# Reading a minibinder interface on an acetyltransferase domain

A tryptophan on one of the target's strands marks this site, where the binder's first helix meets its long loop. The target is an N-acetyltransferase domain-containing protein from Eubacteriales, and the binder is a 63-residue miniprotein. All structures and effects here come from computation, and none from experiment.

Target sequence, possibly one domain of the protein: MQHKLIIEAELSKESLRIIEEGLRQFSLSKTSEENSPLNILLKRDDGQLMGGLQGNHNAHWLYINALWVESQHRGKGYGKNMMLAAEQEAVKRGVTQSYLQTVHSLGFYQKLGYKVFSVIENSPTGFNMYYVKKSLIDILN

Starting binder: SKPYLEIVDEGEANEGLKEFKKKLKEFIKKEKKRFKKILKGEIKFEINDGDPSYDVPLRLLLN

Predicted starting complex, target first:
Amino acid sequence: MQHKLIIEAELSKESLRIIEEGLRQFSLSKTSEENSPLNILLKRDDGQLMGGLQGNHNAHWLYINALWVESQHRGKGYGKNMMLAAEQEAVKRGVTQSYLQTVHSLGFYQKLGYKVFSVIENSPTGFNMYYVKKSLIDILN
Amino acid sequence: SKPYLEIVDEGEANEGLKEFKKKLKEFIKKEKKRFKKILKGEIKFEINDGDPSYDVPLRLLLN
């Protein structure tokens, strides 16, 4: 199945346009001078890698590209700890918003204060792709 | 015994970052195979609302 990105508006197509605009704004900020990596490593006290978070940011937005914990270390809150660390570091760098996409962990991010702003529905397989965002300096409001 | 977090924003110089990228690539390769089975209905897709073991963009799983 293939559809051009320029299609008449349907419910899922409007969601795609919102997501594409958000990604485009993020992509426009990915000039070599504006796009900065932000990665978190989760390590044992002897230095062994247990997991990580891969992200990048511009002046306004942190994007979380991947979050991963080794299978034997899962279920212990480490994903949450890495998310919080990335958000805190982004705030120190002056970043005010964070966003990511997920297909199977929506509830996890909602518990961290992320809100859905778009959904791409895949009705034949039952998968939804959620785009979620969070204001990182919302505390003062 | 308590794990710690390391913030890394440098490129390829960090050994831990190199290891992370390698492990992530290997995991994505395995997860692509698993995801193809999910799409064929051979195994079930499970929702993980707790502490996710991973979360990667769907485009990396479908390519």

Each candidate makes one or more swaps in the parent sequence, the best design up to that point. Target residues are marked as such, and all others belong to the binder.

## The long loop and its surroundings

What do F45->V and D55->E do together? F45 lies against target V103, H104 and F127, while D55 pairs its backbone with target L67 and hydrogen-bonds to target T102 and Y109. The pair is predicted to be harmless, and the parent sequence stays. Valine gives up target H104, but glutamate keeps the aspartate's bonds, suggesting some room for a longer acid.

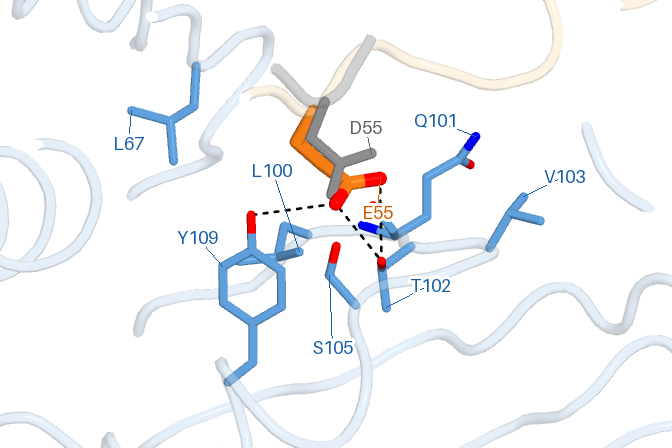
D55->E near target L67, T102 and Y109, with the old side chain gray, the new one orange and target residues blue. Dashes in these pictures mark polar contacts in a single prediction; only those that persist from model to model count as bonds in the text.

How does a candidate with L24->I, D51->E and V56->L fare? L24 and V56 touch target A66, and D51 bonds to the backbone of target G77. It ranks level with the parent sequence and is set aside. Both greasy replacements still reach target A66, and E51 bonds to the backbone of target G75 and G79, so similar contacts seem to replace the old ones.

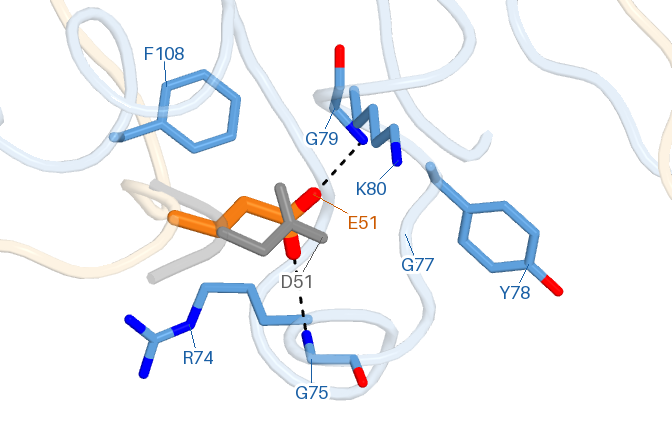
D51->E beside target G75, G77, G79 and F108.

## The edge strand and the helix face

What follows from E6->I with D49->Y? E6 pairs with the target strand at L41 and forms a salt bridge with target K43; D49 bonds to the backbone of target G107 and F108. The candidate scores below the parent sequence. I6 keeps the strand pairing but cannot form the salt bridge, and Y49 only grazes the target. Either loss of polar contact could be responsible.

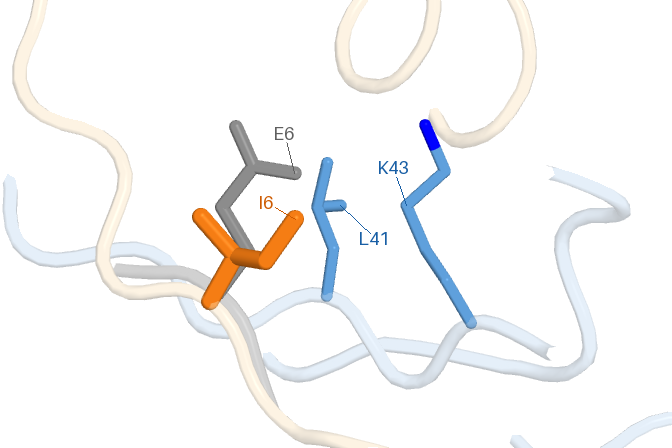
E6->I next to target L41 and K43.

Where do K2->Y and F20->M leave the design? K2 merely brushes target D45, whereas F20 nestles among target L41, L49, G52, L53, Q54 and W68. The result is inferior by the score. Y2 remains peripheral, and M20 covers much the same patch, trading target L49 for N39. A flexible chain may fill this hollow less well than a flat ring, though the swap is not tested alone.

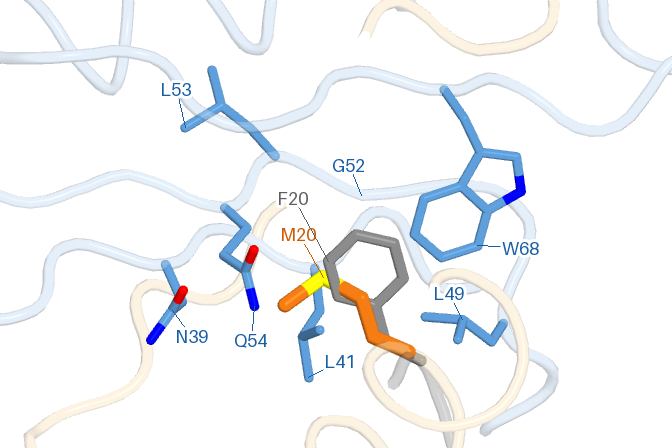
F20->M among target N39, L41, L49, G52 and W68.

What about G16->L with D55->L? G16 sits just within reach of target L41, K43 and L49, and D55 makes its bonds to target L67, T102 and Y109. This candidate ranks lower, and the prediction cannot place it on the target with confidence. No new contacts can be read. Crowding at position 16 and the loss of a polar side chain at 55 are both plausible causes.

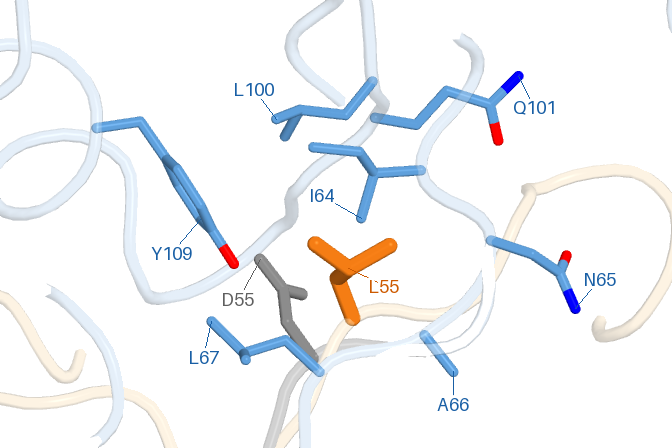
D55->L with target L67, Q101 and Y109.

## The loop near target H104 and F108

Does N48->D make a difference? N48 shares a backbone hydrogen bond with target H104. The swap scores about the same and is not kept. D48 makes the same bond, which does not depend on the side chain.

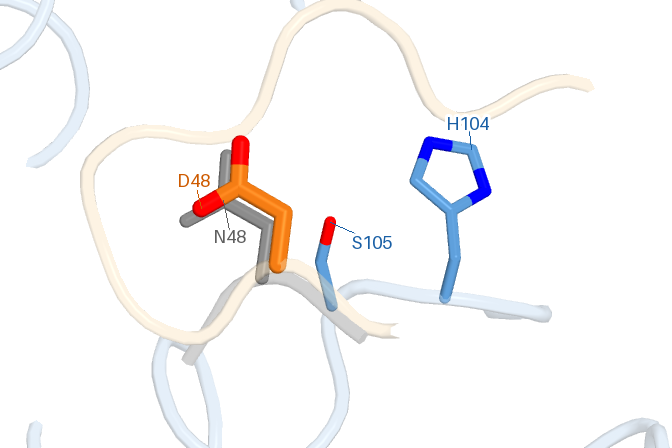
N48->D beside target H104 and S105.

How do F45->L and P52->I compare? F45 rests on target V103, H104 and F127, and P52 touches only target F108. The candidate ranks higher and becomes the parent sequence. L45 lets go of target V103, while I52 reaches into a pocket formed by target L67, G79, S105, F108 and Y109. Filling that largely hydrophobic space is the likeliest benefit, although the swaps arrive together.

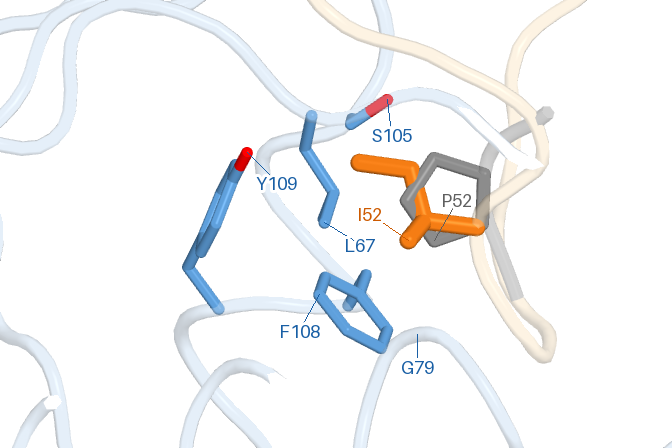
P52->I with target L67, G79, S105, F108 and Y109.

What happens with D49->Y and D51->N? D49 now bonds through its backbone to target K111, and D51 bonds to the backbone of target K76 and G77. The pair is predicted to be harmful. Y49 makes only glancing contact, and N51 touches target G75 without the earlier bonds. Backbone NH groups in a glycine-rich loop often welcome a carboxylate, which would fit the tolerance of glutamate at 51, but D49->Y may share the blame.

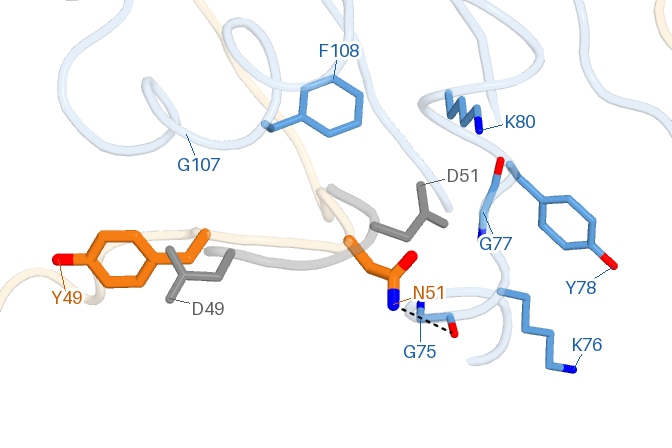
D51->N and D49->Y near target G75, K76, G77, G107 and F108.

Do K21->D and G50->L matter? K21 has no lasting target contact, and G50 skims target F108. The ranking hardly moves, so the parent sequence stands. D21 stays clear of the target and L50 only brushes target F108 and K111, so the extra bulk apparently finds little to fill.

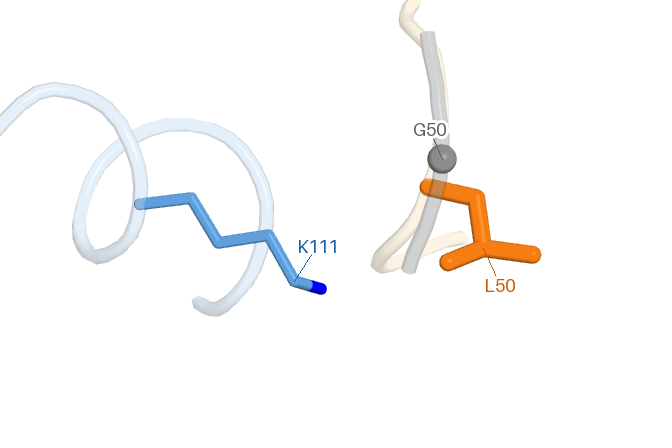
G50->L near target K111.

## The strand's end and the first helix

What comes of D9->S with L17->V? D9 has a salt bridge to target R93 and a backbone bond to target N39, which L17 also touches. This candidate scores above the parent sequence and replaces it. S9 hydrogen-bonds to target R93, V17 still meets target N39, and E10 gains a backbone bond there. The smaller side chains may let this corner settle, but the contacts offer no clear explanation.

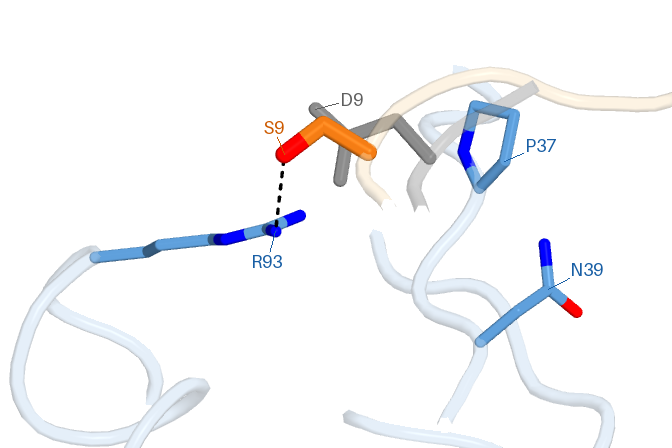
D9->S near target P37, N39 and R93.

How are F27->Y and I52->V received? F27 leans on target W68, and I52 occupies the pocket beside target F108. The candidate ranks far lower. Y27 still meets the tryptophan, while V52 keeps target L67 and F108 but loses S105 and Y109. An underfilled pocket is a reasonable inference, though the added hydroxyl at 27 may also cost something.

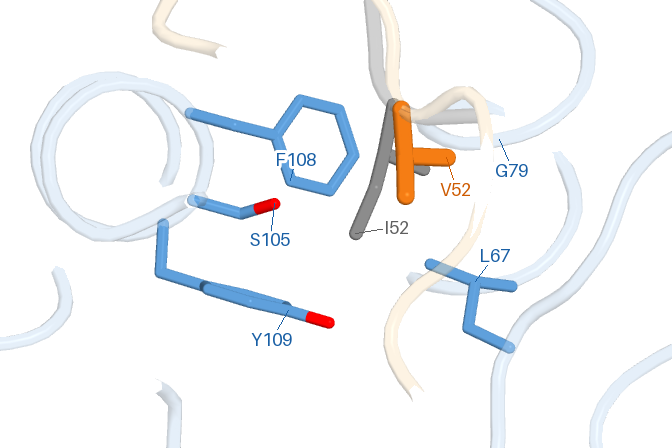
I52->V with target L67, S105, F108 and Y109.

Does E19->Y shift anything? E19 lies against target L49. By the score the candidate is neither superior nor inferior, and it is not adopted. Y19 touches the same leucine, and the salt bridge from K23 to target E70 disappears. The ring seems to find no additional surface.

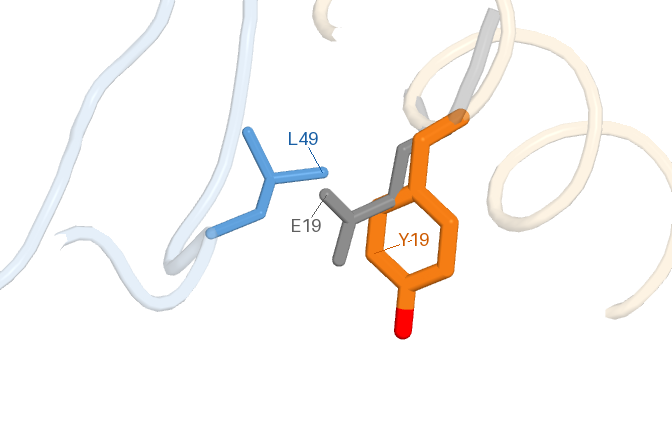
E19->Y beside target L49.

What is the effect of F20->Y with K36->I? F20 fills the hollow between target L41 and W68, while K36 has no regular partner on the target. The pair scores far below the parent sequence. Y20 bonds to the backbone of target G52 but loses target L53 and Q54, and I36 stays off the interface. A hydroxyl probably fits this snug site poorly, although an effect of I36 on the binder's own fold cannot be excluded.

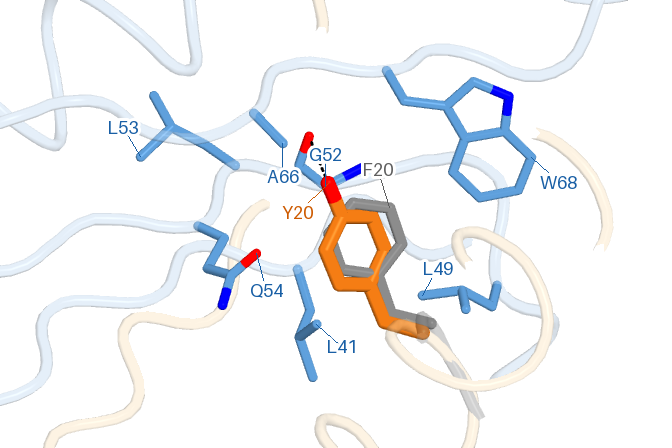
F20->Y among target L41, G52, L53, Q54 and W68.

## The loop and the flank of the helix

What does N48->D do in the present parent sequence? N48 has its backbone bond to target H104 and now also touches target S105. Here the swap is predicted to be helpful, and it is carried forward. D48 adds a hydrogen bond to target S105 and lies closer against H104. The same swap was neutral earlier, so the intervening changes may have positioned the loop to use a carboxylate.

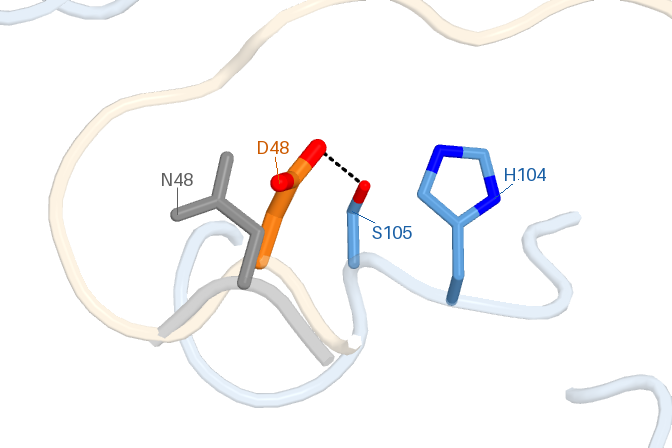
N48->D with target H104 and S105.

And what if L45->F and D48->N restore the starting residues? L45 touches target H104 and F127, and D48 engages target H104 and S105. The candidate is inferior by the score. F45 regains target V103, but N48 keeps only its backbone bond. Losing the bond to target S105 is a likely cause, in line with the previous candidate.

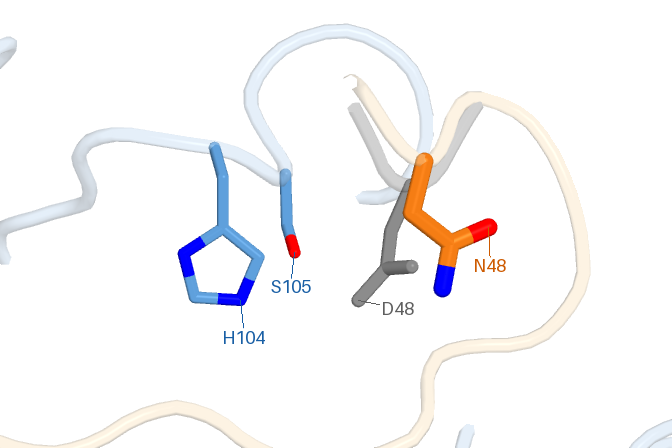
D48->N beside target H104 and S105.

How does the design respond to P3->K, L39->I and D55->T? P3 touches target M50 and Y78, L39 rests on target T125 and F127, and D55 bonds to target L67, T102 and Y109. It ranks much lower, and the binder shifts on the target. K3 keeps its neighbors, but T55 loses the bonds, I39 moves to target I6, and L45 leaves target H104 and F127. With so much displaced, this candidate alone cannot identify the cause.

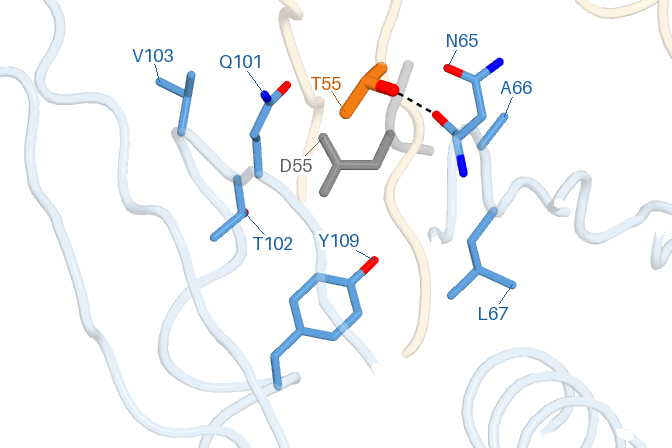
D55->T near target N65, A66, L67, Q101 and Y109.

What do F27->L and N63->E bring? F27 sits against target W68, and N63, the binder's last residue, has no stable target contact. The pair is predicted to be very harmful. L27 still touches target W68, but L24 loses it, and E63 remains free. Since tyrosine at 27 also appeared in a much poorer candidate, the tryptophan may favor an unsubstituted phenyl ring, though neither swap is isolated.

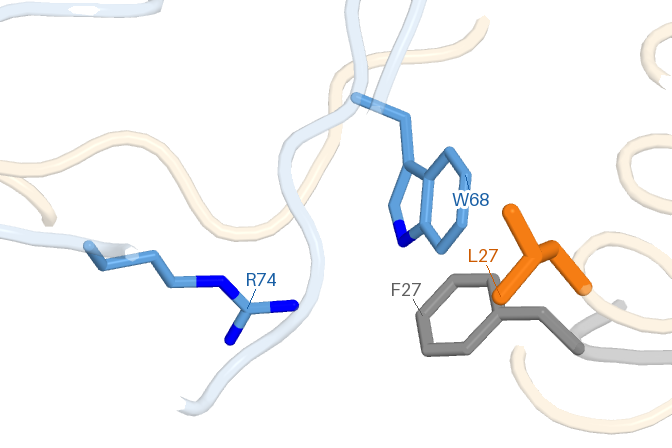
F27->L near target W68 and R74.

Where does the combination P3->K, K21->S and D55->T land? P3 touches target M50 and Y78, K21 grazes target Q54, and D55 bonds to target L67, T102 and Y109. It is superior by the score and becomes the parent sequence. K3 and S21 keep their old neighbors, and T55 holds the bonds to target L67 and Y109. D48 and S53 gain hydrogen bonds to target H104, and D49 forms a salt bridge with target K111, so a better-seated loop may explain the gain. Two of these swaps also occurred in the displaced candidate, which casts suspicion on L39->I there, unless K21->S compensates here.

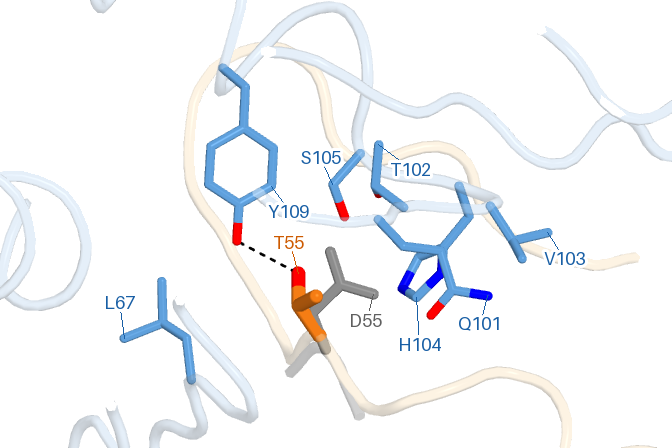
D55->T with target L67, T102, H104 and Y109.

Does E19->M change the picture? E19 still rests on target L49. The candidate scores level with the parent sequence, which is retained. M19 touches the same leucine, as tyrosine did, suggesting that this position is fairly indifferent to side-chain chemistry.

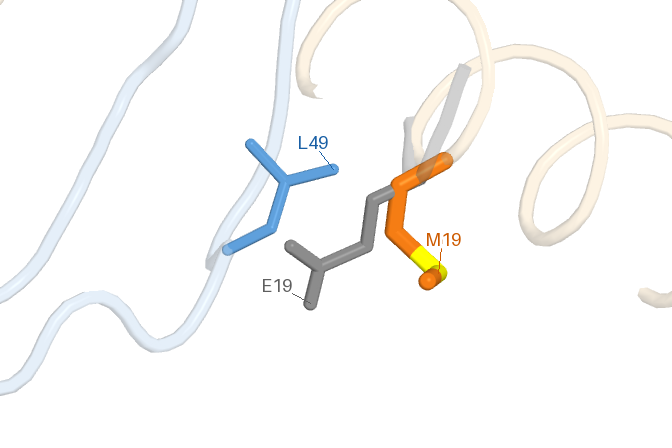
E19->M beside target L49.

## What this target wants

The best design carries P3->K, D9->S, L17->V, K21->S, F45->L, N48->D, P52->I and D55->T. It ranks far higher than the start, and its interface is predicted with confidence.

Final binder: SKKYLEIVSEGEANEGVKEFSKKLKEFIKKEKKRFKKILKGEIKLEIDDGDISYTVPLRLLLN

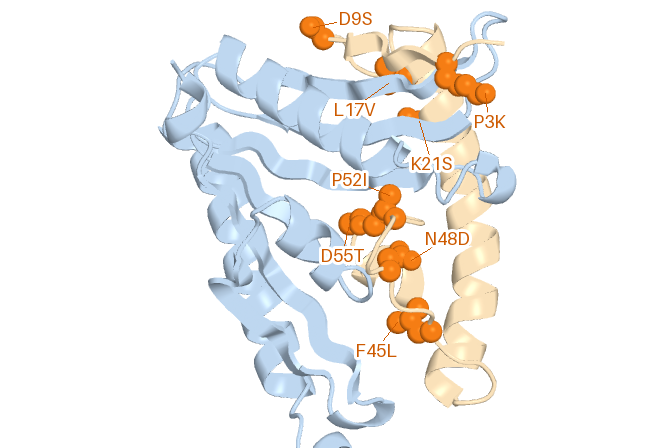
The final complex, with the target pale blue, the binder pale orange and side chains that differ from the start as orange spheres.

The predictions favor a binder strand that pairs with the target strand from N39 to K43, with hydrophobic L5 and I7 and an acid at 6 facing target K43. On the helix they favor phenylalanine at 20 and 27, beside target W68, and leucine at 39, which joins F35, I38 and L45 around target F127.

In the loop, they favor isoleucine at 52 for the pocket by target L67, F108 and Y109. Acids suit position 48 near target H104 and S105, position 49 near target K111, and position 51 against the target backbone around G77. Position 55 appears to need a polar side chain that can bond to target Y109 while its backbone pairs with target L67.

Position 19 is permissive, and extra bulk at 50 shows no benefit. The predictions discourage replacing either phenylalanine, shortening I52, putting isoleucine at 39, or exchanging the polar anchors for greasy or aromatic residues. Most of these warnings come from combined swaps, so they are less certain than the isolated gain from D48, and even that gain depends on the surrounding sequence.